# Reading a Strand Surface: A Helical Minibinder on a PqqD Family Protein

The surface in question is a run of neighbouring β-strands with a short loop between two of them. Its middle is greasy, lined with valine and isoleucine, while its margins carry charged and polar side chains. It belongs to a PqqD family protein from an unclassified member of the Deltaproteobacteria, and the sequence used may be one domain of a longer chain. The binder is a minibinder of 71 residues, built from helices.

Target sequence: MNGNPVQVEGLEINEVVDGFIIYDSKTDRVHVLNHTAAFILQLCNGKHSIEEILEITQKAYSLPSIPEAEIREHVDRLTKEGLIRYD

Starting binder sequence: SEREEIKKFVKAIKEILVENPDMTAKEFVEVFYRELKNLSKEVAEKLKKLVKNKKPSTIVKIFIDLAKELQ

In silico complex, binder last:
Amino acid sequence: MNGNPVQVEGLEINEVVDGFIIYDSKTDRVHVLNHTAAFILQLCNGKHSIEEILEITQKAYSLPSIPEAEIREHVDRLTKEGLIRYD
Amino acid sequence: SEREEIKKFVKAIKEILVENPDMTAKEFVEVFYRELKNLSKEVAEKLKKLVKNKKPSTIVKIFIDLAKELQ
């Protein structure tokens, strides 16, 4: 049933020192993300499976192996905070 | 200095946001005003003037602008 993750509408994404502050105009909520979480959020465009996000992130950060648990934790937090949904 | 006081103010609020993800704009305003107490009177009054009579969502955006200026 789960499709690919996609960023919800209405997010104002703002780069600041040491991370990002996101204002969600539809829920009137404020979020803080580090650079890794924000990078993953940008990949959530409905065109990438979770497995593809793992691979893309590994390559982007030149990691010797996929840090699957860490990346899945970021995706879980993005989901729980309402920043992504599954299509 | 004023700049250093505002940097610490921004950092303190960002840390609170990290510990309380998913904060509403209304809750953010409460944090914003509470943290003003840690500033000198002069700096706190300047920030109060910036946010006077503004909606919670606008105060969030003003804070974001402050955070961007200190990059």

Three parts of the binder meet the target: helix 1, the loop leading into helix 2, and helix 4. In the starting design, the binder's Leu17 on helix 1 lies against the target's Val30 and Val32. The loop runs beside the target's Arg29, and helix 4 crosses the target's Asn14, Ile21 and Tyr23. The structures are computed models, and each verdict on binding is a prediction drawn from how the modelled interface scores; nothing here has been measured. Each design is compared with the incumbent, the best design reached so far.

## The start of helix 2 and the central strands

The first design combines two substitutions, Ala25Gly at the start of helix 2 and Ser57Gly on helix 4. The way I see it, the pair is a large predicted loss for binding, and the starting design remains the incumbent. Ala25 both packs against the target's Asp28 and pairs with it backbone to backbone; Gly25 keeps only the pairing. Ser57 rests on the target's Tyr23, and Gly57 hardly reaches it. Glycine has no side chain to pack and tends to loosen helices, which may account for the drop, though the two changes cannot be separated.

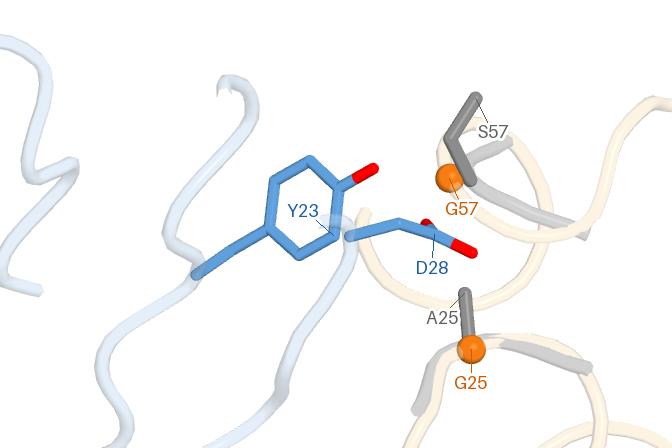
Ala25Gly and Ser57Gly near the target's Tyr23 and Asp28, with the old side chains in gray, the new ones in orange and the target's residues in blue. Throughout, dashed lines are the polar contacts of just the one model drawn; the description keeps to bonds found in a majority of the models.

Model output for Leu17Ile, on helix 1: improved predicted binding to the target. The substitution becomes part of the incumbent. Leu17 packs on the target's Val30 and Val32; Ile17 keeps both and adds His31. The binder's Met23 and Phe28 also settle against Val30. The two side chains are equally greasy and equal in size, so the benefit probably comes from isoleucine's different shape.

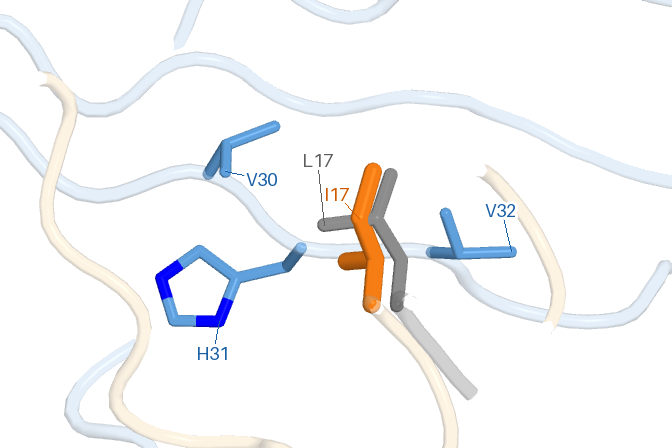
Leu17Ile beside the target's Val30, His31 and Val32.

The thing to know about Phe63Glu, on helix 4, is that it is predicted to weaken the interaction with the target severely. The incumbent stands. Phe63 packs on the target's Ile21, whereas Glu63 makes no lasting contact with the target, and the binder's Met23 and Phe28 lose their hold on Val30. A negative charge is a poor replacement for an aromatic ring beside isoleucine, and that is the likely reason. Since this is a single substitution, the effect belongs to position 63.

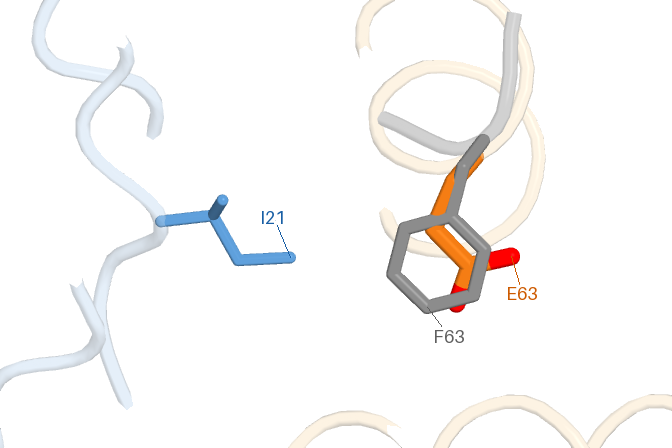
Phe63Glu beside the target's Ile21.

## Helix 1 and the loop that follows

The binder bearing Lys14Met on helix 1 and Ala25Ser at the start of helix 2 is predicted to outperform the incumbent, and it takes over that role. Lys14 uses its side chain to hydrogen-bond the backbone of the target's Val17. Met14 gives that up and packs on the target's Val16, Ile21 and Val32 instead, a nonpolar setting that probably suits it better. Ser25 keeps the backbone pairing with Asp28 and adds a hydrogen bond to that residue. Ser57 loses its packing on Tyr23. The gain belongs to the pair, as neither change is tested alone.

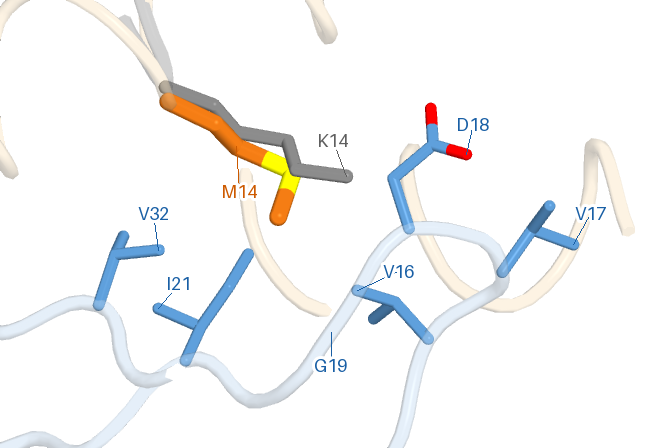
Lys14Met among the target's Val16, Val17, Ile21 and Val32.

Pro21Ala and Asp22Gly in the loop, together with Val60Gly on helix 4, are to my eye a non-event for predicted binding, and the incumbent is unchanged. Ala21 still packs on the target's Glu81 and gains a backbone hydrogen bond to Arg29. Gly22 keeps the backbone hydrogen bond that Asp22 makes to the same arginine. Gly60, however, drops Val60's packing on the target's Tyr23 and Val30, and Met23 also leaves Val30. The new hydrogen bond may offset the lost packing, but the combination cannot show this.

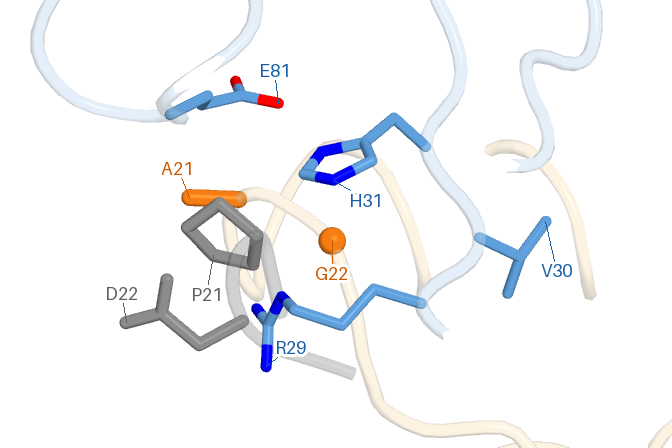
Pro21Ala and Asp22Gly near the target's Arg29, Val30, His31 and Glu81.

Model output for Ser25Asn with Val60Tyr: impaired predicted binding to the target. The incumbent stays. Asn25 keeps the backbone pairing with the target's Asp28 but loses the additional hydrogen bond, packing on Tyr23 instead. Tyr60 holds Val60's contacts with Tyr23 and Val30 and adds Ile21. Meanwhile the binder's Met23 and Phe28 leave Val30, and Lys61 leaves Tyr23. The larger side chains may be displacing their neighbours, though which of the two matters more is unknown.

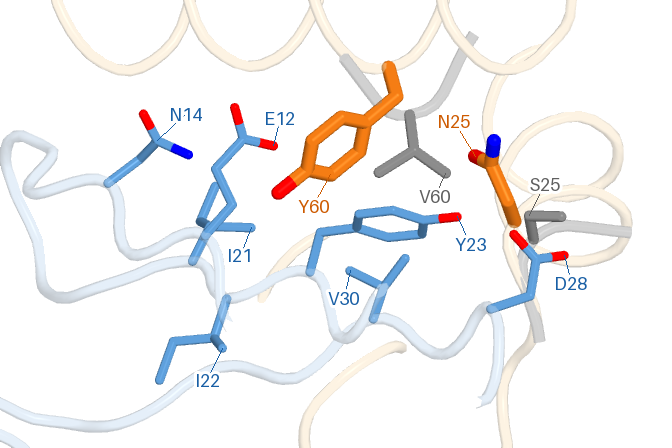
Ser25Asn and Val60Tyr near the target's Ile21, Tyr23, Asp28 and Val30.

## The far ends of helices 1 and 4

The thing to know about Met14Ile on helix 1, combined with Ala67Tyr on helix 4 and Gln71Trp just beyond it, is that the set is predicted to weaken the interaction with the target. It is set aside. Ile14 loses Met14's contact with the target's Val16 but keeps Ile21 and Val32. Tyr67 reaches further than Ala67, adding Val17, Ile21 and a hydrogen bond to Asp18. Trp71 keeps Val17 but not Val16. Elsewhere, Met23 and Phe28 come away from Val30. Two bulky aromatic residues may crowd this end of the interface, but the three changes are not separable.

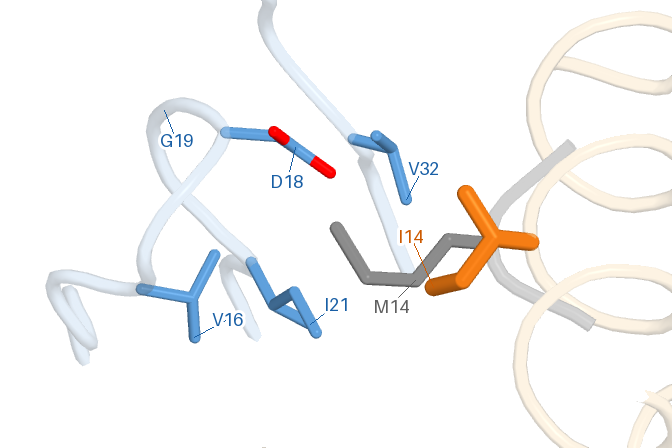
Met14Ile beside the target's Val16, Ile21 and Val32.

The binder bearing Asp22Gly alone, in the loop, is predicted to perform like the incumbent, which keeps its aspartate for now. In the starting design Asp22 also forms a salt bridge with the target's Arg29, but in the current incumbent only its backbone hydrogen bond to that arginine remains. Gly22 makes the same bond. Because the backbone does the work, losing the side chain probably matters little.

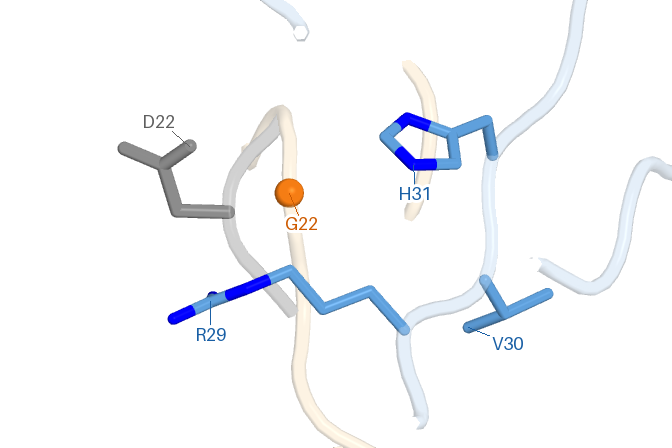
Asp22Gly beside the target's Arg29, Val30 and His31.

Lys7Leu on helix 1, Asp22Gly in the loop and Lys61His on helix 4 make, as I see it, a predicted gain for binding, and all three enter the incumbent. Lys7 has no steady contact with the target, while Leu7 packs on Val17, a natural match of nonpolar partners. Gly22 again keeps the backbone bond to Arg29. His61 exchanges Lys61's salt bridge with the target's Glu12 for a hydrogen bond and still packs on Tyr23. Around them, the binder's Lys11 forms a salt bridge with Asp18, Ala67 pairs with Val17 through the backbone, and Leu70 packs on Val17. Asp22Gly is neutral by itself in this same background, so the gain more likely lies with the other two, in unknown shares.

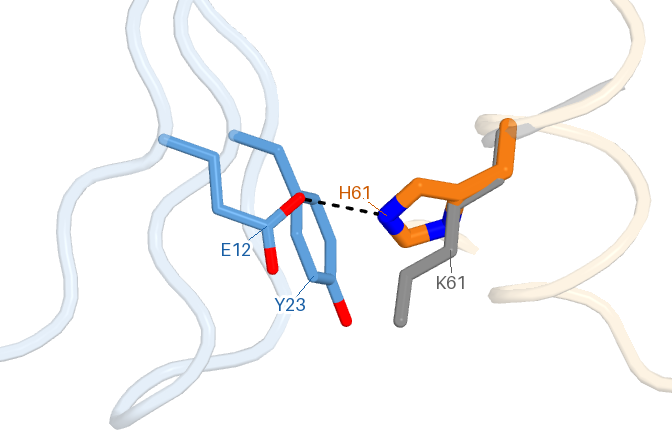
Lys61His beside the target's Glu12 and Tyr23.

## Helix 2 and the tail of helix 4

Model output for Phe28Arg on helix 2 with Ile64Phe on helix 4: severely impaired predicted binding to the target. The incumbent holds. Phe28 packs on the target's Val30, and Ile64 on Asn14 and Ile21; neither replacement has a steady contact. The whole binder is also modelled in a different position on the target, so contacts cannot be compared one by one. Putting a positive charge where a greasy ring meets valine is a plausible cause, but the larger residue at position 64 could equally be responsible.

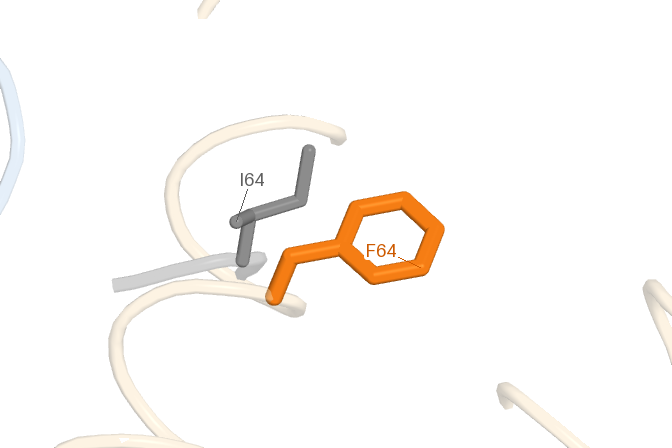
Ile64Phe, with the old binder laid onto the new pose and no target residue close enough to be drawn.

The thing to know about Phe28Met, on helix 2, is that it is predicted to leave the interaction with the target alone. The incumbent keeps Phe28. Met28 no longer touches the target's Val30, and the binder's Met23 also withdraws from it. The contacts alone do not explain why this costs nothing, although methionine does at least keep the position nonpolar.

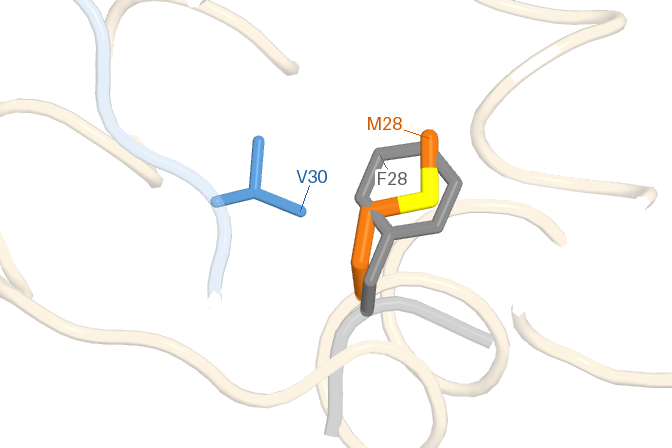
Phe28Met near the target's Val30.

The binder bearing Pro21Ala in the loop and Gln71Asn at the tail is predicted to perform like the incumbent, which is retained. Ala21 packs on the target's Glu81 as Pro21 does. Asn71 still packs on Val16 and Val17 but loses the hydrogen bond that Gln71's side chain makes to the backbone of Glu15, probably because asparagine is shorter. Met23 and Thr24 also give up their packing on the target's Val30 and Arg29.

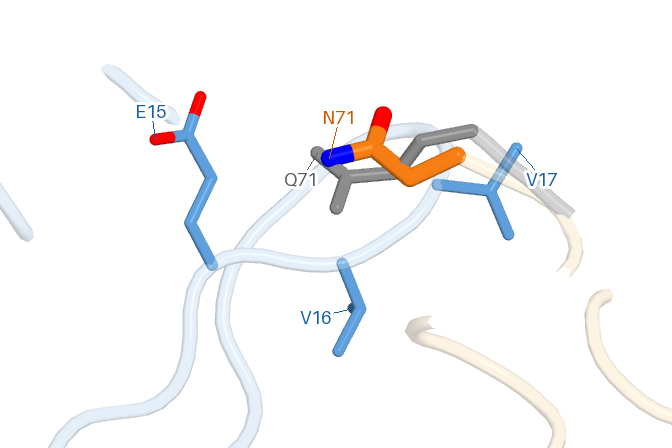
Gln71Asn near the target's Glu15, Val16 and Val17.

Lys68Thr on helix 4, joined with Gln71Ile at the tail, looks to me like another non-event for predicted binding, and the incumbent is kept. Lys68 packs on the target's Asn14 and hydrogen-bonds to it; Thr68 leaves Asn14 and only grazes Glu15 and Val16. Ile71 loses Gln71's hydrogen bond to the backbone of Glu15 but packs on Glu15 and Val16. That nonpolar packing may compensate for the lost polar contacts.

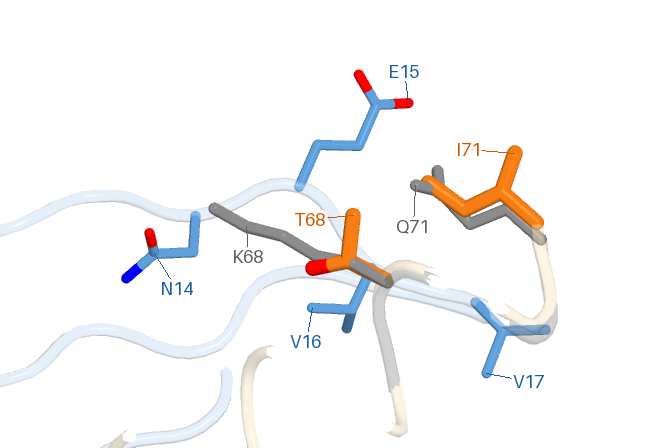
Lys68Thr and Gln71Ile near the target's Asn14, Glu15, Val16 and Val17.

## The face of helix 4 and the loop beside Arg29

Model output for Ile64Val, on helix 4: unaltered predicted binding to the target. The incumbent keeps isoleucine. Both side chains pack on the target's Asn14 and Ile21. Valine is slightly smaller but just as nonpolar, which probably explains the even result.

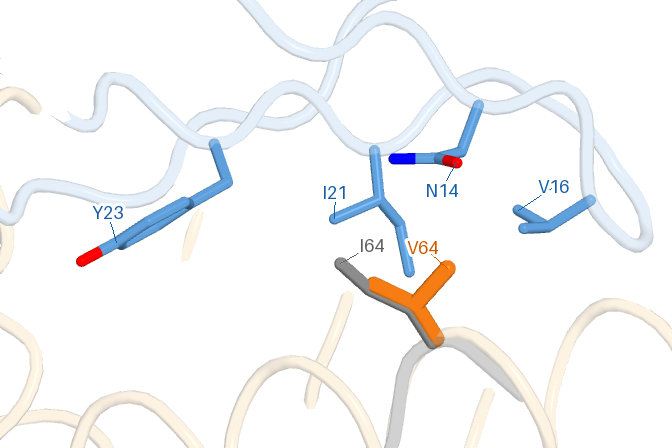
Ile64Val near the target's Asn14, Val16, Ile21 and Tyr23.

The thing to know about Leu66Ile, also on helix 4, is that it is predicted to leave the interaction with the target alone. The incumbent is unchanged. Neither Leu66 nor Ile66 has a steady contact with the target, so little effect is expected from exchanging one nonpolar residue for another. The only shift is that the binder's Lys11 now also packs on the target's Asp18.

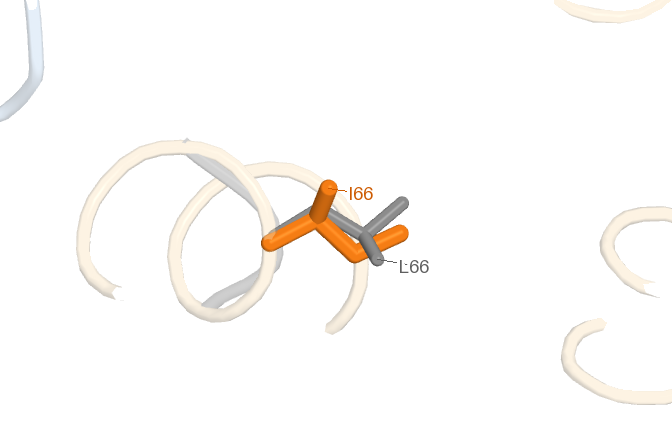
Leu66Ile, at a position with no target residue close enough to be drawn.

The binder bearing Gly22Trp and Thr24Gln in the loop and Ser57Asp on helix 4 is predicted to fall far short of the incumbent, which stands. Gly22 makes its backbone bond to the target's Arg29, Thr24 packs on that arginine, and Ser57 sits only lightly against Tyr23 and Asp28. For the new design the model does not settle on a trustworthy placement, so its contacts cannot be read. One possible contributor is repulsion between Asp57 and the target's Asp28, both negatively charged, but no single change can be blamed.

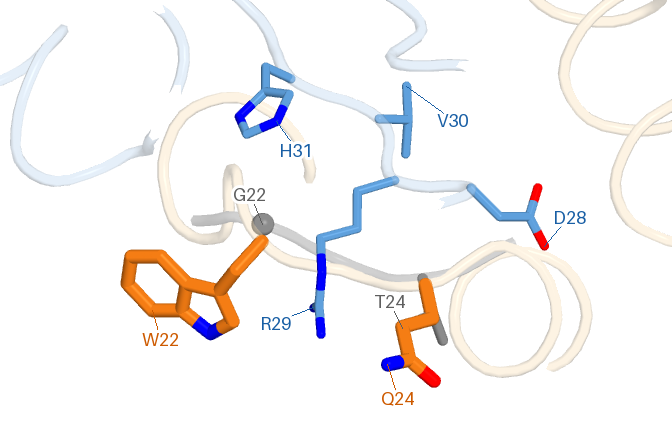
Gly22Trp and Thr24Gln, laid onto the earlier design's pose near the target's Asp28, Arg29, Val30 and His31.

Ile17Phe on helix 1, with Pro21Thr and Gly22Ile in the loop, is in my reading a predicted loss for binding, and the incumbent is not replaced. Phe17 still packs on the target's Val30, His31 and Val32. Thr21 gives up Glu81 for a slight touch on Arg77. Ile22 loses the backbone bond to Arg29 but packs on Arg29, His31 and Glu81. Nearby, the binder's Met14 leaves Ile21, Val18 leaves Val32 and Met23 leaves Val30. The bulkier side chains may push these neighbours away, with the blame shared among three changes.

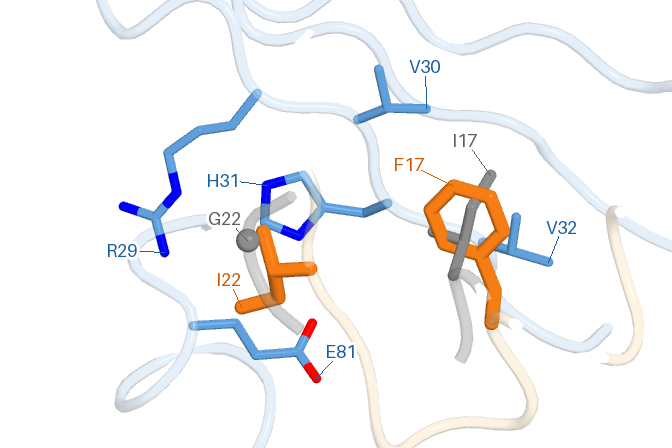
Ile17Phe and Gly22Ile near the target's Arg29, Val30, His31, Val32 and Glu81.

## The assembled interface

The best design overall is the one that carries Lys7Leu, Lys14Met, Leu17Ile, Asp22Gly, Ala25Ser and Lys61His. It is predicted to bind far better than the starting design, and its modelled interface is a confident one.

Final binder sequence: SEREEILKFVKAIMEIIVENPGMTSKEFVEVFYRELKNLSKEVAEKLKKLVKNKKPSTIVHIFIDLAKELQ

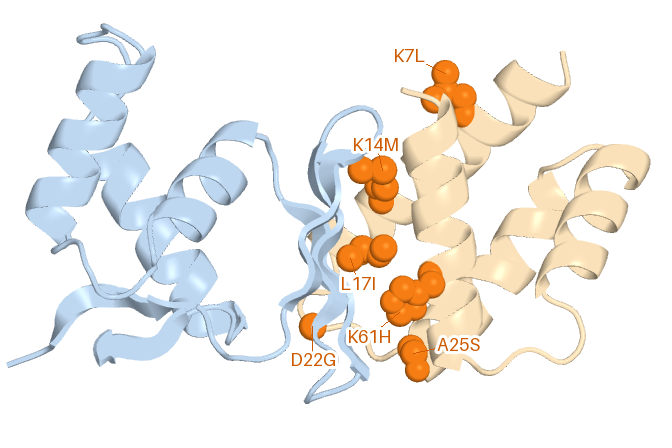
The whole final complex, with the target in pale blue, the binder in pale orange and the side chains that differ from the start as orange spheres.

## What this surface wants from a binder

The predictions favor a nonpolar core facing the target's Val16, Val17, Ile21, Val30 and Val32. Position 17 has the clearest preference: isoleucine is favored over leucine, while phenylalanine appears only in a weaker combination. Position 63 favors phenylalanine and, on direct evidence, should not carry glutamate. Position 64 accepts isoleucine or valine. Methionine at 14 and leucine at 7 each arrive in a favorable combination, so their own shares remain uncertain. Position 28 tolerates phenylalanine or methionine; arginine there is suspect, though tested only alongside another change.

Around this core, the predictions favor modest polar contacts. Serine at 25 can reach the target's Asp28, while glycine and asparagine appear there only in weaker combinations. Histidine at 61 bonds to Glu12 and packs on Tyr23. At 22 the backbone bond to Arg29 matters more than the side chain: aspartate and glycine score alike, whereas tryptophan and isoleucine occur only in losing sets. Positions 21, 68 and 71 look more forgiving, since several paired changes there are neutral, although threonine at 21 and tryptophan at 71 belong to weaker designs.

What to avoid, then, is charge against the greasy strands and, more tentatively, added bulk where neighbouring side chains already fit.